# Design review: a nanobody against a MazG-like protein from Clostridium

The target is a MazG-like family protein from Clostridium, and the sequence shown may be only one domain of it.

Target sequence: MENNQDLKIMVDDIEMLLDGILLSGVSVTLGGTLREVNRLAVSCDKFGLKEGASMLFKLEEALKMKRHSLNFDLDEVVKILAVLGSYVSLIKDKMKKL

The binder is a nanobody, a single antibody domain that reaches its target mainly through three loops, CDR1, CDR2 and CDR3.

Starting binder sequence: QVQLQESGGGLVQAGGSLRLSCAGSGRPIDDYFVAWFRQAPGKEREFVSSINWNGGYIVYRDSVKGRFTIARDNAANAVYLQMNSLKPEDTAVYYCAAIDMDAFSLYWGQGTQVTVSS

Structure prediction before any mutation:
Amino acid sequence: MENNQDLKIMVDDIEMLLDGILLSGVSVTLGGTLREVNRLAVSCDKFGLKEGASMLFKLEEALKMKRHSLNFDLDEVVKILAVLGSYVSLIKDKMKKL
Amino acid sequence: QVQLQESGGGLVQAGGSLRLSCAGSGRPIDDYFVAWFRQAPGKEREFVSSINWNGGYIVYRDSVKGRFTIARDNAANAVYLQMNSLKPEDTAVYYCAAIDMDAFSLYWGQGTQVTVSS
């Protein structure tokens, strides 16, 4: 019961993070975005959601490169967002079955 | 190996509508995550909308919510973007992207121009 609520909060937070990135057109890093990505990656890891954690850590690295480099890889970020969005959908489906 | 072709762009008056198509060839795109991006002159390519393989996860950027609708038709091997209540700010080249999540690969189309006159 409590673990399901904590999982739901984390999944909602991940969805909100992804939406925020997409709402900005993937071109702008909002203040605190990197900290939130890292926080959610660590949270996924603590919940044992290893694929989600891995993809969030990859997202963190890709967004850091945007802030520090002309080598921003839009294709990499878009692929990561597609995987994470699909992952969130799968987790939400599993939560419905509980 | 999948090839994408956008179509349906053109010149339209503000308040008008257009329907963009993203057609796949070479391979089915029915297992793909598909997204629309757009790029105005002098600006970065920006996200517009996306739809996952089964249509269960749809996202819109905030500025197009309520005006644009994304849908897929796997029998036609295509994804559509219905654009209503168009504004001059929507003027851009529109690109579709298909993501093969198993191969972790992305394919872009060539783009279709949308011009909205005031």

Residues are numbered sequentially along each chain as shown, not by an antibody scheme. Structures and binding outcomes alike are computed here, not measured.

The site on the target is mostly helical. One part runs from E15 to L23, and another from L74 to S89, with M55 and K58 nearby. It mixes nonpolar side chains (L22, V78, A82, V83) with acidic ones (E15, D19, D75, E76) and the basic K79.

In the starting model, the binder's CDR3 does much of the work. I99, M101, F104 and L106 lie against the target's helix from D75 to S86. F33 in CDR1 touches the target's A82, while W53 and Y57 in CDR2 meet S86 and G85. Framework residues help too: E44 pairs with K66, and W108 hydrogen-bonds to D75. This design is the first parent; each trial is compared with the best design so far.

## 1. F33T + S105G

F33T + S105G vs. the parent, predicted binding: a large advantage to the parent, which stays in place. In the parent, the binder's F33 in CDR1 packs against the target's A82. T33 keeps only faint contact with A82 and S86. In CDR3, position 105 grazes K79 as either serine or glycine, but the neighbouring L106 loses its contact with V78. A likely reason is that threonine, smaller and more polar than phenylalanine, covers less of this nonpolar patch. The two replacements are not separated.

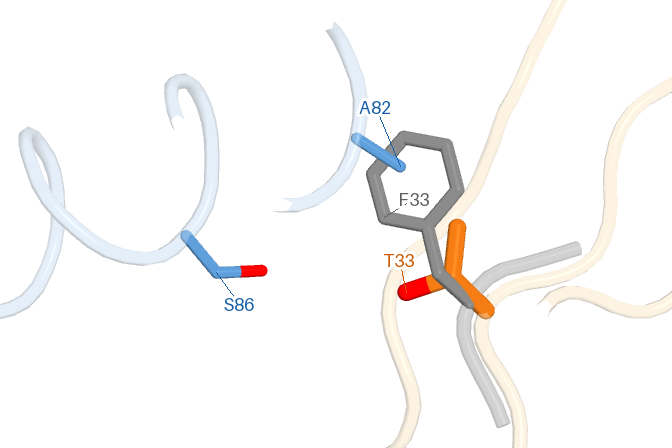
Close-up of F33T near the target's A82 and S86, with the old side chain in gray, the new one in orange and the target's residues in blue. The close-ups each come from a single predicted structure, whose polar contacts are dashed; some don't hold up in repeat predictions, and the text doesn't count them.

## 2. Y57K + L106F

The modelled complex suggests that Y57K + L106F, versus the parent, greatly loosens binding to the target, so the parent is kept. Y57 in CDR2 starts against the target's G85, and L106 in CDR3 lies against D75, V78 and K79. With both replaced, the model no longer settles on a reliable placement for either side chain. Phenylalanine is nonpolar like leucine but larger, so a poor fit at 106 is possible. Without dependable contacts, the loss cannot be assigned to either replacement.

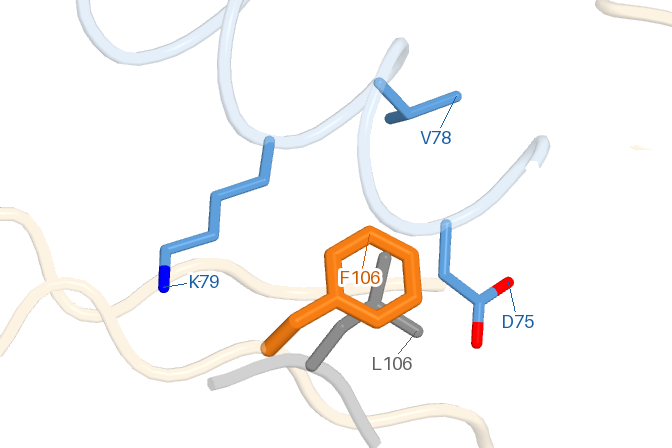
Close-up of L106F, with the target's D75, V78 and K79.

## 3. I99L + L106D

Applied to the parent, I99L + L106D is predicted to disfavor binding strongly, and the parent remains. Both positions are in CDR3. I99 packs on the target's V78 and K79, and L106 on D75, V78 and K79. Neither new side chain has a trustworthy position in the model. The likeliest problem is charge: D106 would put a negative group where the parent's leucine meets the acidic D75. I99L is a much milder change, but its own effect remains unknown.

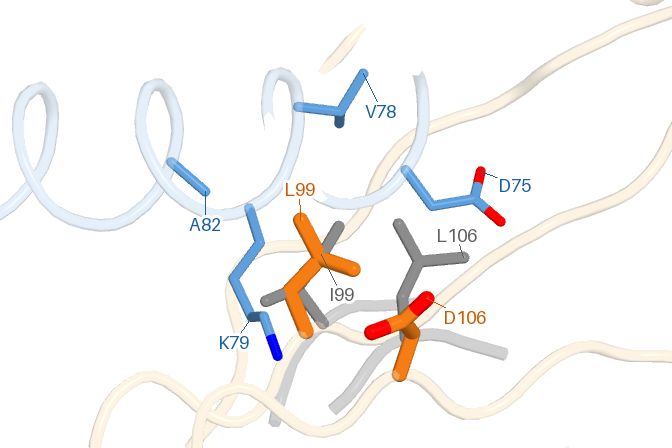
Close-up of I99L and L106D, with the target's D75, V78, K79 and A82.

## 4. Y57R + I99V

Relative to the parent, Y57R + I99V strengthens the predicted association with the target, and the pair is carried forward. In CDR2, Y57 had packed on the target's G85; R57 instead forms salt bridges with E15 and D19. In CDR3, V99 keeps the contact with K79 and exchanges V78 for A82. Elsewhere, the binder's W53 gains a hydrogen bond to S86 and W108 gains contact with L74. The plausible gain is charge pairing, since arginine is positive and both E15 and D19 are negative. The contribution of I99V is not isolated.

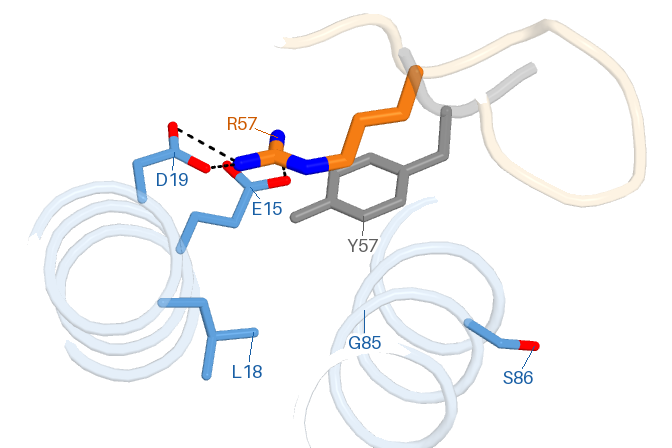
Close-up of Y57R, with the target's E15, L18, D19, G85 and S86.

## 5. N52L + M101D

The N52L + M101D variant's predicted affinity probably stays level with the parent's, so neither replacement is adopted. N52 in CDR2 only grazes the target's S89, whereas L52 packs on G85 and S86. In CDR3, M101 packs on A82, V83 and S86; D101 keeps V83, loses the packing on A82 and hydrogen-bonds to S86. The new contacts may offset the lost ones, which also include the one between the binder's W108 and L74. This tie cannot show whether one replacement helps while the other hurts.

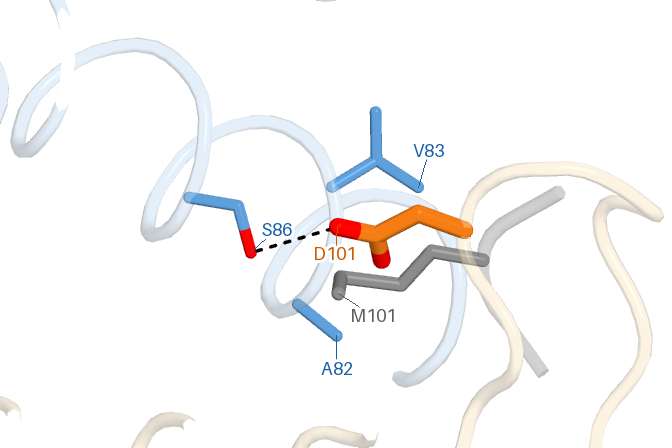
Close-up of M101D, with the target's A82, V83 and S86.

## 6. R57K + V99R + F104E

R57K + V99R + F104E vs. the parent, predicted binding: a large advantage to the parent, which is retained. R57 had been paired with the target's E15 and D19, V99 had packed on K79 and A82, and F104 had covered M55, E76, K79, I80 and V83. None of the three new side chains is placed reliably. Replacing two nonpolar CDR3 residues with charged ones probably suits this largely nonpolar contact area badly. R57K preserves the positive charge, but its separate effect cannot be read from this trial.

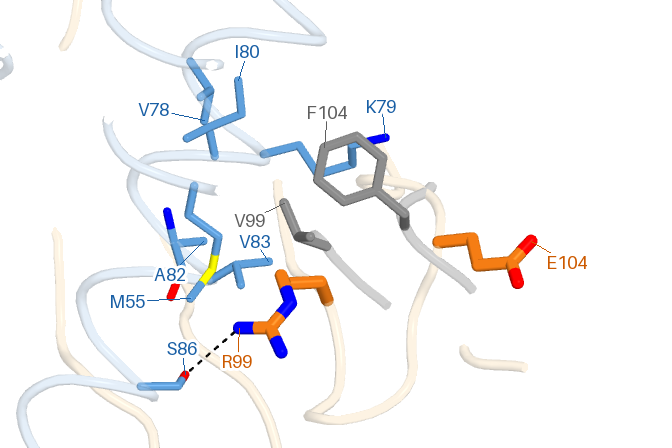
Close-up of V99R and F104E, with the target's M55, V78, K79, I80, A82, V83 and S86.

## 7. F33V + F104Q

The modelled complex suggests that F33V + F104Q, versus the parent, loosens binding to the target, and the parent stays. V33 in CDR1 still packs on the target's A82. The larger change is in CDR3, where F104 touches M55, E76, K79, I80 and V83, but Q104 retains only V83. Glutamine is polar and lacks an aromatic ring, so it probably fills this pocket less well. R57 gains contact with G85, while W53 loses its hydrogen bond to S86. The contacts point towards position 104, though F33V may also contribute.

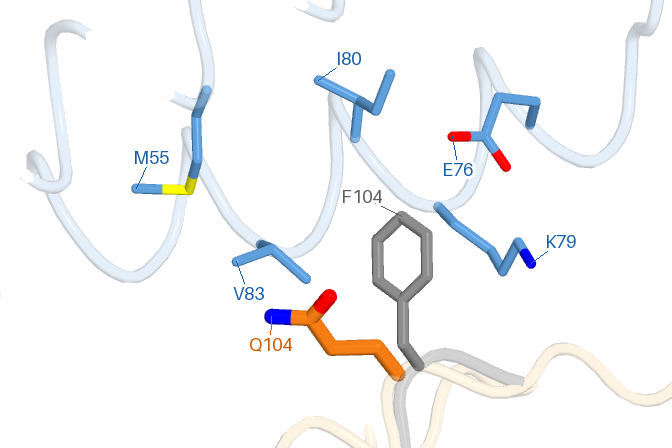
Close-up of F104Q, with the target's M55, E76, K79, I80 and V83.

## 8. R57N + V59K

Applied to the parent, R57N + V59K is predicted to be binding-neutral, so the parent does not change. Both positions lie in CDR2. R57 makes salt bridges with the target's E15 and D19, while N57 only brushes E15. V59 has slight contact with D19, but K59 packs on it and forms a salt bridge. The positive charge has in effect moved from 57 to 59, which may explain the balance. The binder's E44 also gains a hydrogen bond to S27, and W53 loses the one to S86.

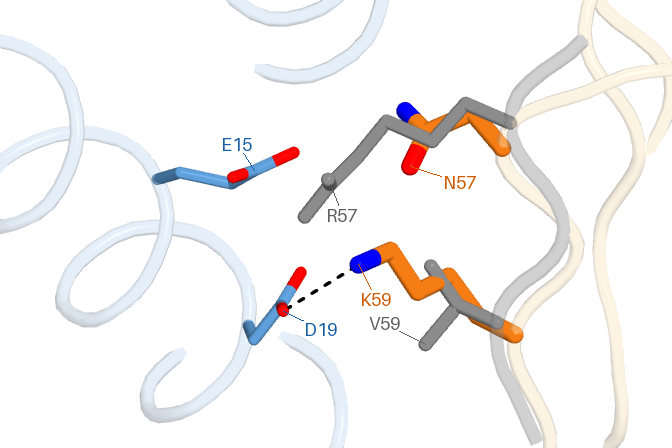
Close-up of R57N and V59K, with the target's E15 and D19.

## 9. W53P + G55P + M101V

Relative to the parent, W53P + G55P + M101V strengthens the predicted association with the target, and all three replacements are carried forward. In CDR2, W53 gives up its hydrogen bond to the target's S86, and P53 has no lasting contact. G55 had none either, while P55 lightly touches S89. In CDR3, V101 keeps the parent's packing on A82, V83 and S86. The contacts do not explain the gain. Proline restricts a backbone, so a steadier CDR2 is one possibility, but no single replacement can be credited.

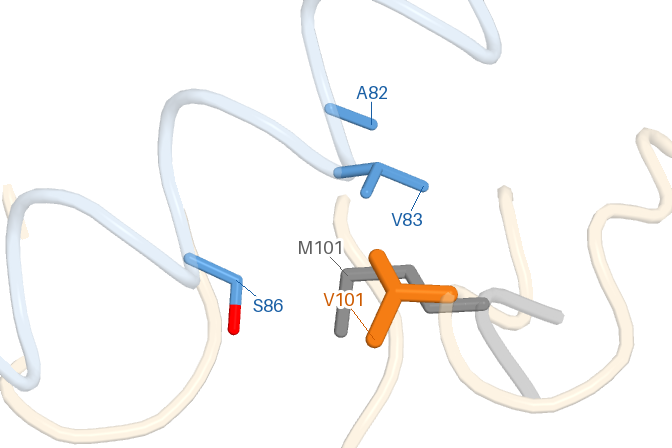
Close-up of M101V, with the target's A82, V83 and S86.

## 10. N52Y + R57M + L106P

The N52Y + R57M + L106P variant's predicted affinity probably sinks far below the parent's, and the parent is kept. In CDR2, N52 barely reaches the target's G85, while Y52 packs on A82 and G85 and its side chain hydrogen-bonds to the backbone of L81. M57, however, loses the salt bridges with E15 and D19. In CDR3, P106 keeps D75 but drops V78 and K79, and F104 loses M55, E76 and I80. The lost charge pairing and CDR3 packing probably outweigh what Y52 adds.

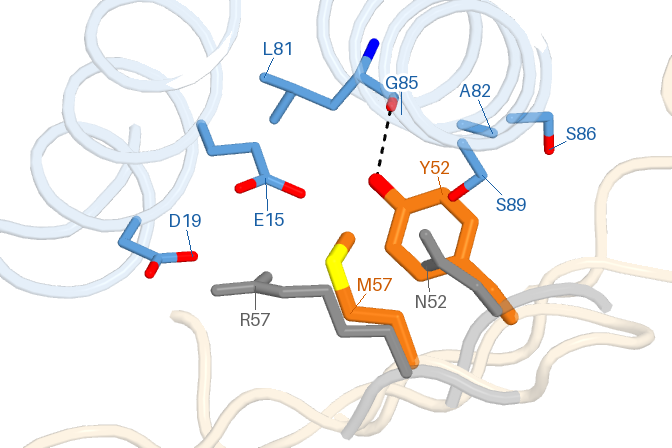
Close-up of N52Y and R57M, with the target's E15, D19, L81, A82, G85, S86 and S89.

## 11. F33I + R57Y

F33I + R57Y vs. the parent, predicted binding: a large advantage to the parent, which remains. I33 in CDR1 still packs on the target's A82. In CDR2, R57 packs on E15 and forms salt bridges with E15 and D19, whereas Y57 only grazes D19. V101 in CDR3 also loses its contact with S86. The probable cost is the positive charge, because tyrosine cannot replace arginine's pairing with the two acids. F33I may still play a part, even with its contact preserved.

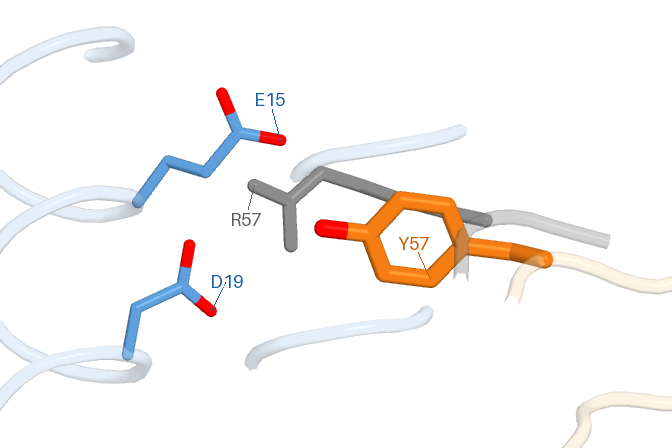
Close-up of R57Y, with the target's E15 and D19.

## 12. N52Y + V99A

The modelled complex suggests that N52Y + V99A, versus the parent, does not clearly change binding to the target, so the parent stands. Y52 in CDR2 packs on the target's A82, G85 and S86, where N52 had only slight contact with G85. In CDR3, A99 is left with a faint touch on A82, losing V99's packing on A82 and K79. The larger aromatic side chain may compensate for the smaller one. R61 also gains a hydrogen bond to the backbone of L23, and V101 loses S86.

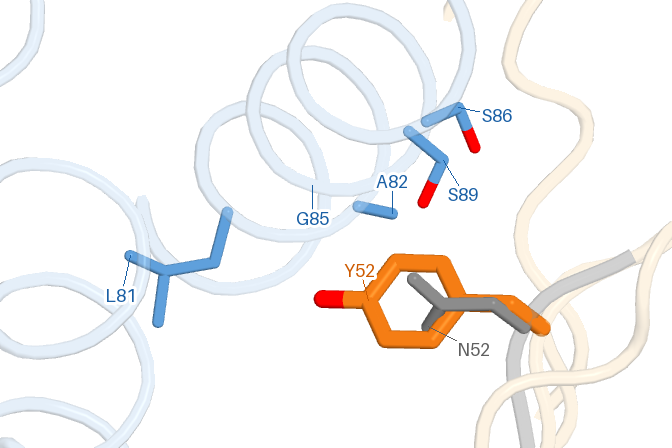
Close-up of N52Y, with the target's L81, A82, G85, S86 and S89.

## 13. S50K + L106I

Applied to the parent, S50K + L106I is predicted to be binding-neutral, and neither replacement is taken up. S50 in CDR2 just touches the target's L22, while K50 packs on it. In CDR3, I106 keeps all of L106's contacts with D75, V78 and K79. Isoleucine and leucine are similar in size and polarity, which fits the unchanged contacts. The extra packing by K50 brings no clear predicted gain.

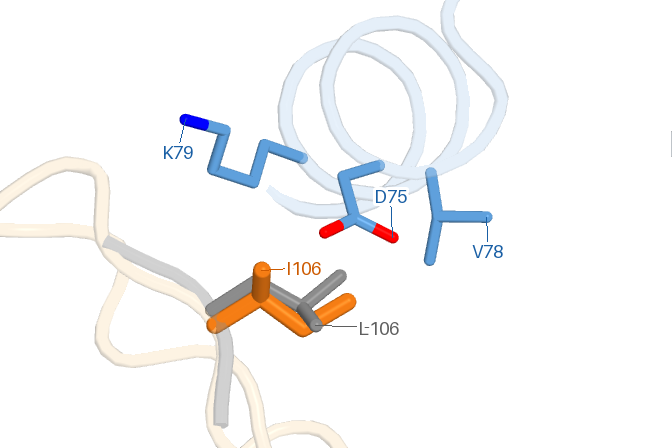
Close-up of L106I, with the target's D75, V78 and K79.

## 14. V99W + S105D

Relative to the parent, V99W + S105D greatly weakens the predicted association with the target, and the parent is retained. Both positions are in CDR3. V99 packs on the target's K79 and A82, and S105 lightly touches K79. The model gives neither replacement a dependable position, so there are no new contacts to interpret. Tryptophan is much larger than valine and may not fit at 99. S105D has not been tested alone, so its share is unknown.

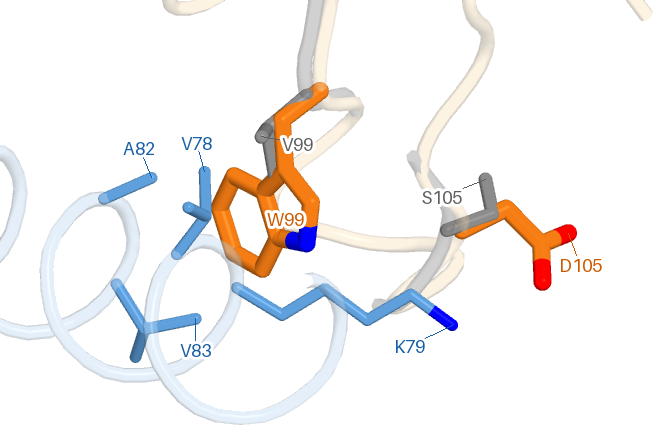
Close-up of V99W and S105D, with the target's V78, K79, A82 and V83.

## 15. N52W + S105E

The N52W + S105E variant's predicted affinity probably rises above the parent's, and both replacements are carried forward. N52 in CDR2 had only brushed the target's G85. W52 packs on L22, A82, G85 and S86, and its side chain hydrogen-bonds to the backbone of A82. In CDR3, E105 touches K79 as lightly as S105 did, while V101 loses S86. The broad aromatic surface of W52 is the likelier source of the gain, though S105E is not tested separately.

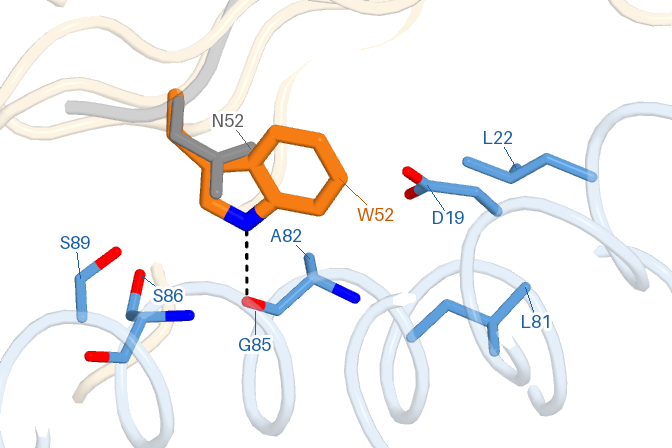
Close-up of N52W, with the target's D19, L22, L81, A82, G85, S86 and S89.

## 16. V99I + F104L

V99I + F104L vs. the parent, predicted binding: a large advantage to the parent, which is kept. Both positions are in CDR3. I99 keeps the target's K79 and A82 and adds V78. L104 loses F104's packing on M55, E76, K79, I80 and V83, leaving a hydrogen bond from its own backbone to K79. In CDR2, W52 also loses its hydrogen bond to A82 and its packing on S86. Leucine is nonpolar but smaller and not aromatic, so it probably fills the space around 104 poorly.

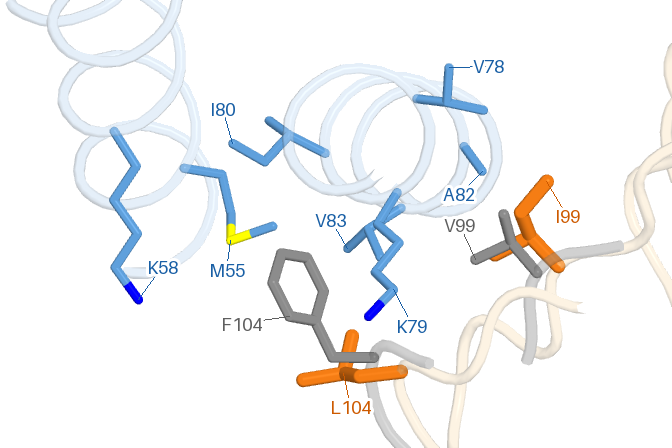
Close-up of V99I and F104L, with the target's M55, K58, V78, K79, I80, A82 and V83.

## The design that remains

The overall best is the parent from trial 15. It differs from the start by N52W, W53P, G55P, Y57R, I99V, M101V and S105E, and its predicted binding is far better than the starting design's.

Final binder sequence: QVQLQESGGGLVQAGGSLRLSCAGSGRPIDDYFVAWFRQAPGKEREFVSSIWPNPGRIVYRDSVKGRFTIARDNAANAVYLQMNSLKPEDTAVYYCAAVDVDAFELYWGQGTQVTVSS

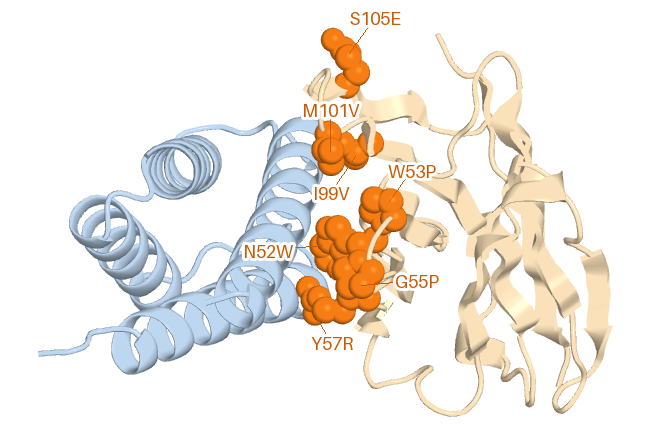
The whole final complex, with the target in pale blue, the binder in pale orange, and the side chains that differ from the start as orange spheres.

## What this target wants from a binder

The predictions favor a nonpolar CDR3 against the target's helix from L74 to S86. Position 104 carries the widest contact there and favors phenylalanine: glutamate, glutamine and leucine all appear in weaker variants, though always alongside other replacements. Position 106 favors leucine or isoleucine; phenylalanine, aspartate and proline each accompany a large predicted loss. Position 99 favors a modest nonpolar side chain such as valine. Arginine and tryptophan there coincide with large losses, while alanine appears in a tie. At 101, valine keeps the useful packing, and aspartate also appears in a tie.

In CDR2, the predictions favor a positive charge facing the target's E15 and D19. Arginine at 57 does this, and lysine at 59 may partly substitute. Losing that charge without a replacement, as with methionine or tyrosine at 57, accompanies large losses. Position 52 suits a large aromatic side chain, with tryptophan in the favored design; tyrosine gains contacts too, but not a better prediction in its two combinations. The prolines at 53 and 55 belong to an improved combination, with their separate value unresolved.

In CDR1, phenylalanine at 33 remains the safest choice for covering A82. Threonine, valine and isoleucine appear only in weaker variants, each with a second replacement. Above all, the predictions advise against placing charge or excess bulk in the CDR3 packing surface. The most useful next comparisons would test the combined replacements one at a time.